Engineer: The target is a DUF1127 domain-containing protein from Rhodobacterales: MAIASNITTTNAGAFDRIQAAFRALSERVAQYKVYRATINELQELSNRELADLGISRSMIKRLAYEAAYEH

The starting design is an antibody Fv, numbered sequentially along each chain: VH: EVHLVESGGALVKPGGSLKLSCAASGFTFRVFRMSWVRQTPDKRLEWVATISPYGKKKYYPDSVKGQFTISRDNAKNTLYLQMSSLKSEDTAMYYCSITRFYGALYWGQGTSVTVSS VL: DVLMTQTPLSLPVSLGDQASISCKSSQSLVDSDGDTTLEWYLQKPGQSPKLLVYKVSNRFSGVPDRFSGSGSGTDFTLKISRVEAEDLGTYYCFQGTRETSAFGGGTKLEIK

How does it sit?

Analyst: Heavy-chain CDR-H1 meets target T38, E41, L53 and I55. CDR-H2 lies against V34, A67 and E70, while CDR-H3 covers D52 to G54, R62, L63 and E66. Light-chain residues reach D52, G54, R62 and E66. All structures and outcomes here are computed, not measured.

Engineer: What does heavy-chain R100L do?

Analyst: It scores below the starting design, our reference. The arginine packs against target G54 and hydrogen-bonds to its backbone. Leucine's side chain cannot make that bond, though the mutant's placement is too uncertain to show what happens.

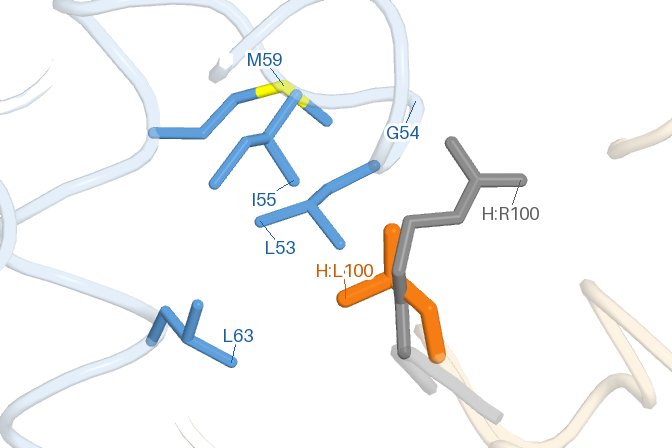
Heavy-chain R100L near target L53, G54 and I55, with the old side chain gray, the new one orange and the target blue. Throughout, dashed lines are the polar contacts of just the one model drawn; a bond that most other predictions lack is treated as absent in the text.

Engineer: And heavy-chain P53V+K57R?

Analyst: The predicted effect is negative. In the reference, P53 rests on target A67, and K57 grazes E70 and H71. The mutant has no reliable pose, so neither swap can be singled out.

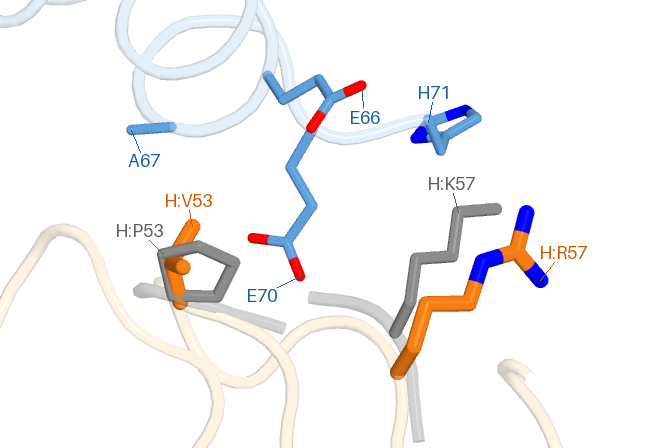
Heavy-chain P53V+K57R with target E66, A67, E70 and H71.

Engineer: What about heavy-chain F101L+L105M?

Analyst: That pair scores below the reference. The F101 ring lies across target R62, L63 and E66, whereas leucine only brushes R62. M105 keeps the contact with target L53, but light-chain F60 leaves G54. Reduced packing may explain the drop, with the swaps' shares unresolved.

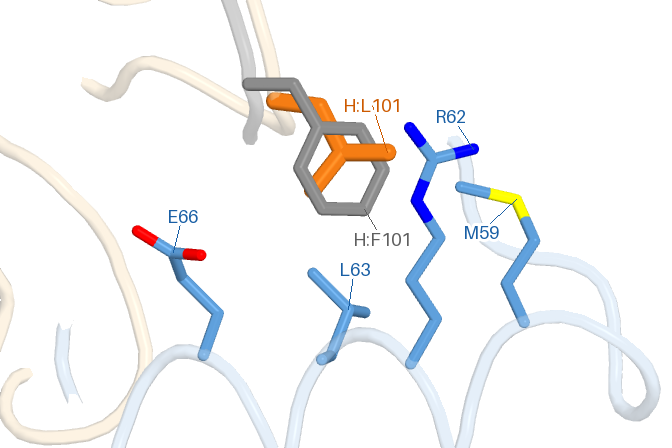
Heavy-chain F101L with target M59, R62, L63 and E66.

Engineer: How does heavy-chain Y54R fare?

Analyst: It scores level with the reference, which stays. Tyrosine packs on target V34 and A67. Arginine instead lies against A68 and E70 and hydrogen-bonds to the A68 backbone, while the main-chain bond to E70 persists. The trade appears even.

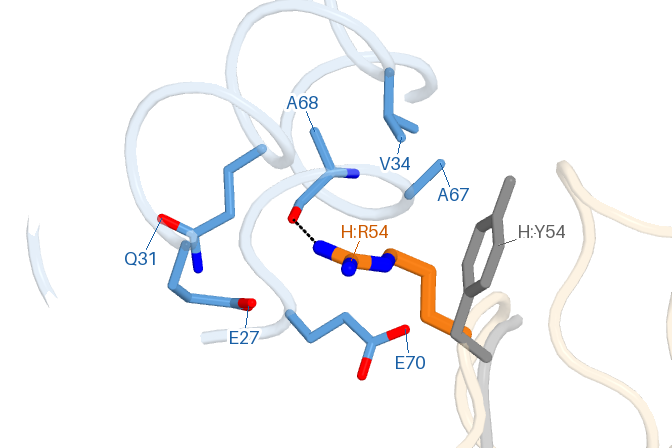
Heavy-chain Y54R with target V34, A67, A68 and E70.

Engineer: And heavy-chain Y54R+Y102N?

Analyst: This mutant scores above the reference and replaces it. R54 packs along target A67, A68 and E70, adding a hydrogen bond to the E70 backbone. Heavy-chain R100 loses its G54 packing and nears the like-charged target R62, and heavy-chain F101 leaves R62 and L63.

Y54R alone is neutral, so Y102N matters, at least alongside it. Neither residue at 102 steadily touches the target, suggesting an indirect effect, perhaps on loop shape.

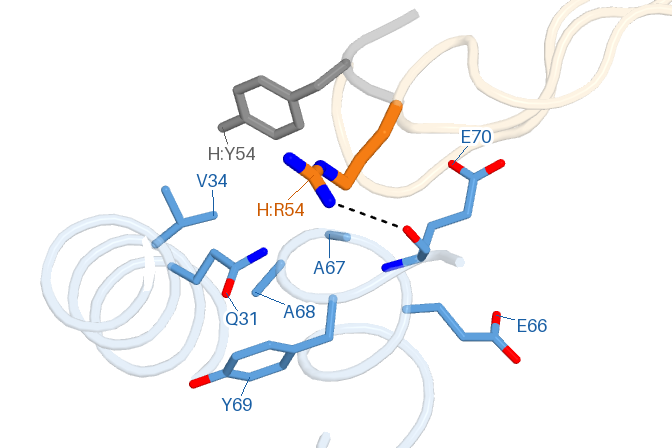
Heavy-chain Y54R with target A67, A68, Y69 and E70.

Engineer: What does heavy-chain R100L do in this background?

Analyst: The predicted effect is strongly negative. Leucine packs on target G54 without the backbone hydrogen bond, and heavy-chain R54 trades target A67 for a salt bridge with E27. The lost bond seems to outweigh any relief from repulsion by R62.

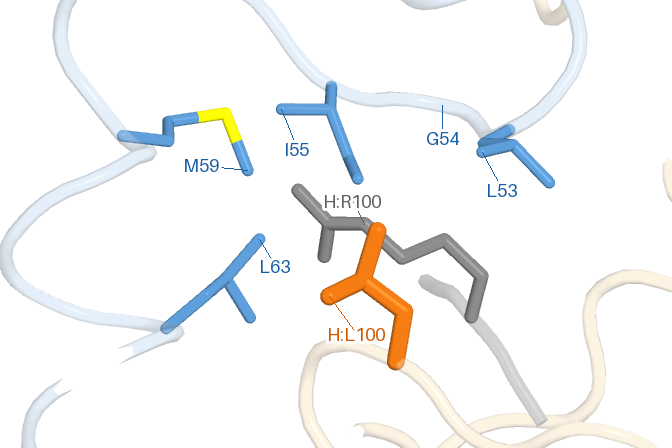
Heavy-chain R100L with target L53, G54 and I55.

Engineer: And heavy-chain F27I?

Analyst: It scores below the reference. Both side chains just skim target L53, so the contacts offer no explanation. Phenylalanine may support CDR-H1 from within.

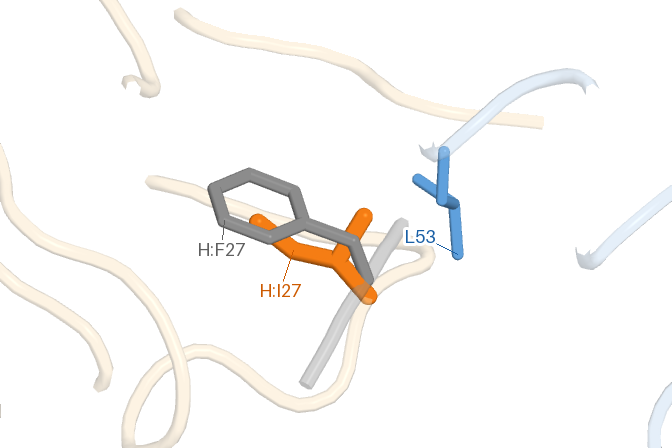
Heavy-chain F27I with target L53.

Engineer: What about heavy-chain F27W+R54L?

Analyst: Together they score far below the reference, without a dependable pose. Leucine cannot supply arginine's side-chain hydrogen bond to the target E70 backbone, and tryptophan may crowd a position at the fringe of L53. Either could be responsible.

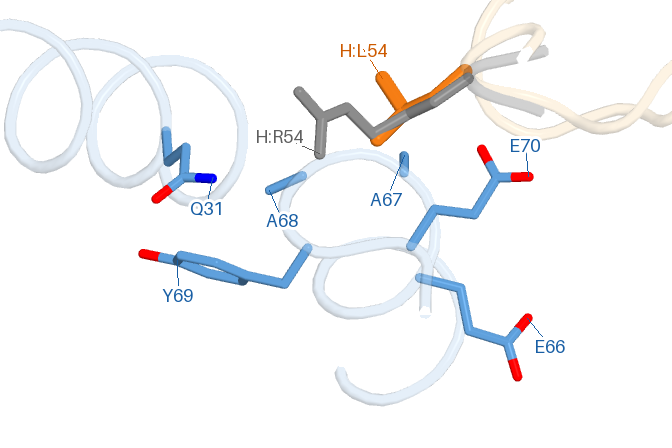
Heavy-chain R54L with target A67, A68, Y69 and E70.

Engineer: How about heavy-chain L105F?

Analyst: Here the predicted effect is negative. Leucine packs against target L53, while phenylalanine finds no lasting contact, perhaps because the rigid ring fits poorly. Heavy-chain R30 gains packing on target T38, apparently too little to compensate.

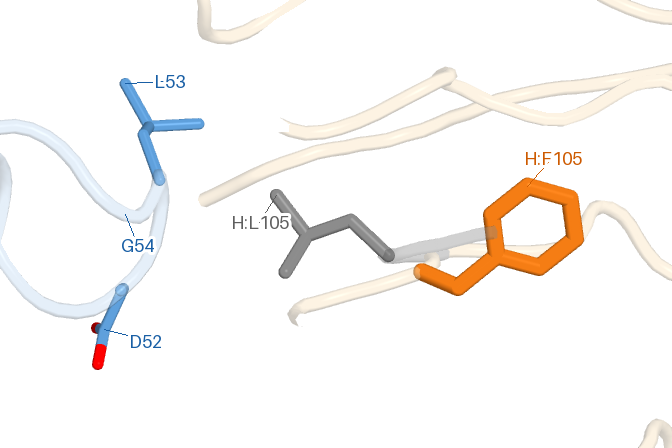
Heavy-chain L105F with target D52, L53 and G54.

Engineer: And heavy-chain F27Y?

Analyst: Tyrosine scores below phenylalanine, though both hardly reach target L53. Heavy-chain T28 loses a hydrogen bond to target E41, and heavy-chain R54 shifts from A67 to a salt bridge with E27. As with isoleucine, a disturbed loop is plausible.

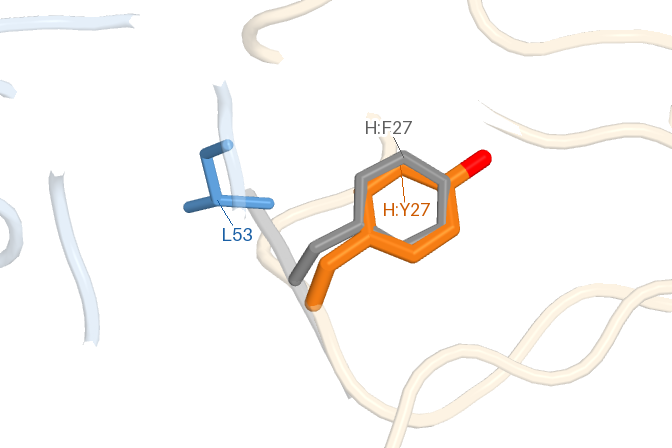
Heavy-chain F27Y with target L53.

Engineer: What does heavy-chain R100F do?

Analyst: It scores far below the reference. The ring gives up the hydrogen bond to target G54 and settles on L53. Heavy-chain L105 loses L53, and heavy-chain Y106 loses both its bond and its packing with D52. Although heavy-chain F101 regains target L63, the ring seems to dislodge useful neighbors.

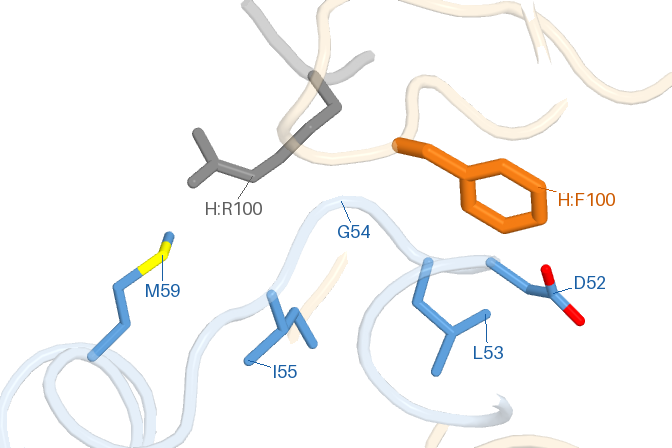
Heavy-chain R100F with target D52, L53 and G54.

Engineer: And heavy-chain F32V?

Analyst: Its predicted effect is large and negative. F32 covers the hydrophobic target pair L53 and I55. Valine is probably too short to do so, but the mutant's pose is too uncertain to confirm that.

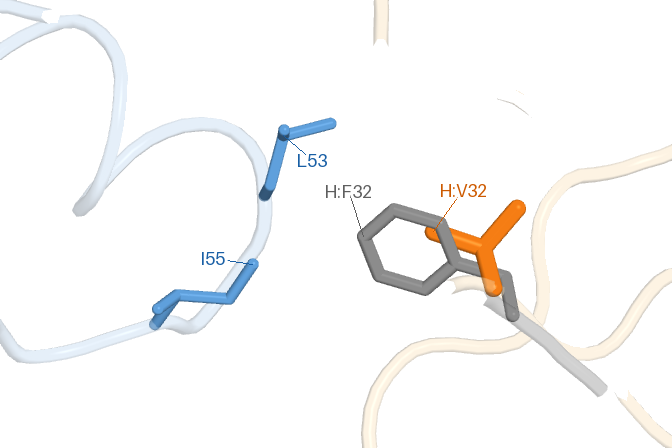
Heavy-chain F32V with target L53 and I55.

Engineer: What about heavy-chain K56M?

Analyst: The predicted effect is positive, and this becomes the reference. Lysine packs on target E70 without forming a salt bridge. Methionine keeps that contact and adds H71, so a flexible, uncharged side chain seems to suit the target's tail.

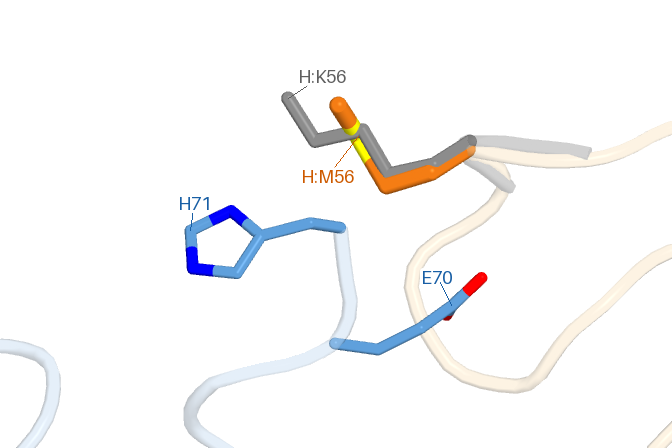
Heavy-chain K56M with target E70 and H71.

Engineer: And heavy-chain S52Y+F101I?

Analyst: The mutant scores below the reference. Y52 packs on target E66 and E70 but forfeits serine's hydrogen bond to E70, and position 101 moves from G54 to R62. Heavy-chain R33 gains a salt bridge with E66, while heavy-chain R54 loses its bond to the E70 backbone. Those lost bonds may dominate, but neither swap is isolated.

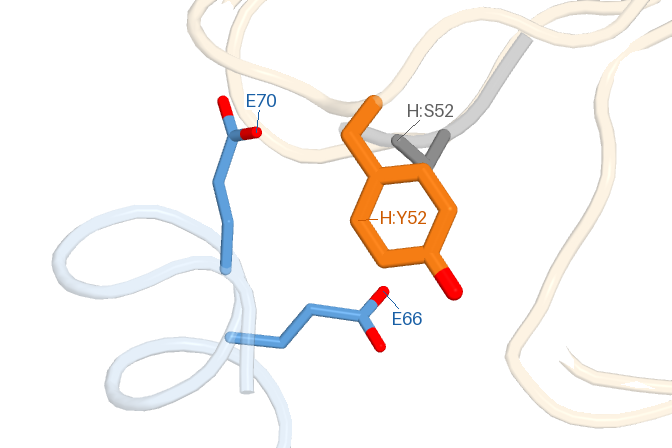
Heavy-chain S52Y with target E66 and E70.

Engineer: How does heavy-chain R100L fare with M56 present?

Analyst: Far below the reference is where it scores. The hydrogen bond to target G54 disappears, and leucine merely grazes L53, G54, I55 and L63. Heavy-chain F101 slides from G54 to M59, and heavy-chain L105 leaves L53, suggesting that arginine holds CDR-H3 in place.

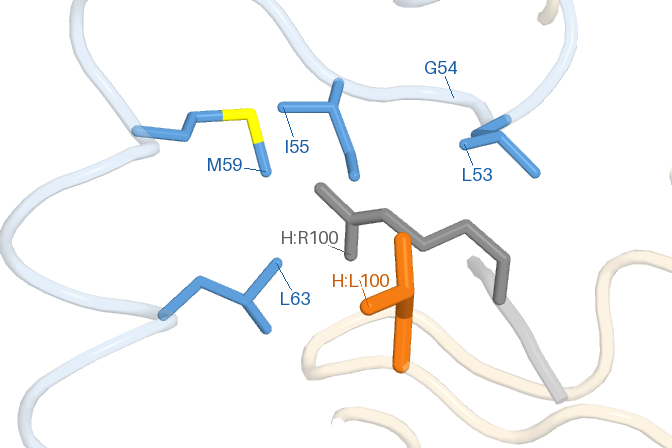
Heavy-chain R100L with target L53, G54, I55 and L63.

Engineer: What about heavy-chain P53V alone?

Analyst: It scores above the reference and is carried forward. Proline now only brushes target E66, A67 and E70, whereas valine packs on E66 and E70, probably against their aliphatic stems. The earlier drop with P53V+K57R could reflect K57R or the different background.

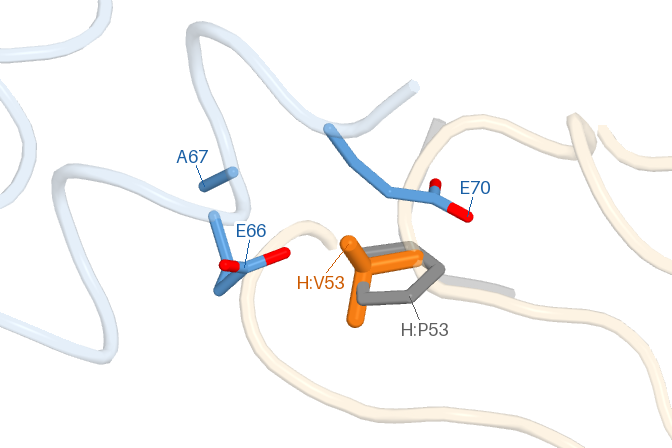
Heavy-chain P53V with target E66, A67 and E70.

Engineer: And heavy-chain S52Y+R100P?

Analyst: The predicted effect is strongly negative. The hydrogen bonds from S52 to target E70 and from R100 to G54 both vanish, leaving Y52 skimming E70 and P100 skimming L53. Both losses could contribute.

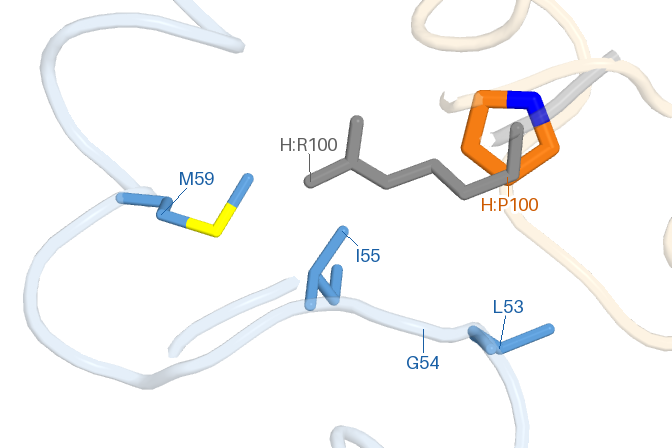
Heavy-chain R100P with target L53, G54, I55 and M59.

Engineer: Which design comes out best overall?

Analyst: The one carrying heavy-chain P53V+Y54R+K56M+Y102N, which scores far above the start and has a confidently predicted interface: VH: EVHLVESGGALVKPGGSLKLSCAASGFTFRVFRMSWVRQTPDKRLEWVATISVRGMKKYYPDSVKGQFTISRDNAKNTLYLQMSSLKSEDTAMYYCSITRFNGALYWGQGTSVTVSS VL: DVLMTQTPLSLPVSLGDQASISCKSSQSLVDSDGDTTLEWYLQKPGQSPKLLVYKVSNRFSGVPDRFSGSGSGTDFTLKISRVEAEDLGTYYCFQGTRETSAFGGGTKLEIK

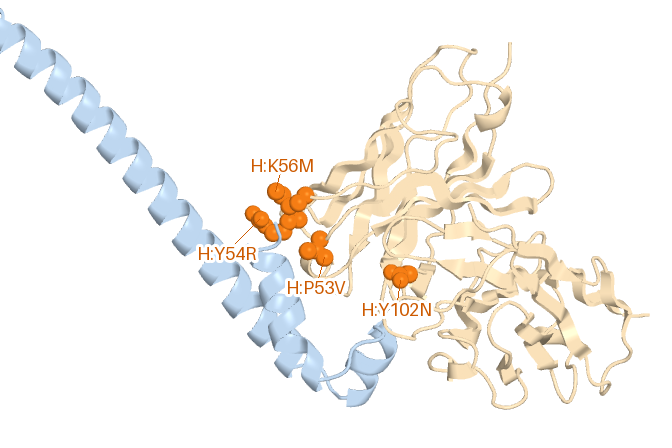
The final complex, with the target pale blue, the binder pale orange and the changed side chains as orange spheres.

Engineer: So what does this target want from a binder?

Analyst: At the target's D52 to I55 stretch, the predictions favor heavy-chain R100 bonding to the G54 backbone, even with R62 nearby, and hydrophobic cover from heavy-chain F32 and L105. Heavy-chain Y106 and light-chain S61 hydrogen-bond to D52, and heavy-chain T28 and R30 engage E41, though those four are never varied.

From target E66 to H71, they favor small, polar heavy-chain S52 bonding to E70, with V53 and M56 supplying packing. R54 adds a bond to the target backbone, and scores better when paired with heavy-chain N102.

On the heavy chain, they argue against hydrophobic replacements for R100, shrinking F32, a ring at 105 and changing F27, despite its slight contact. Tyrosine at 52 and aliphatic residues at 101 also look unfavorable, but appear only in paired swaps.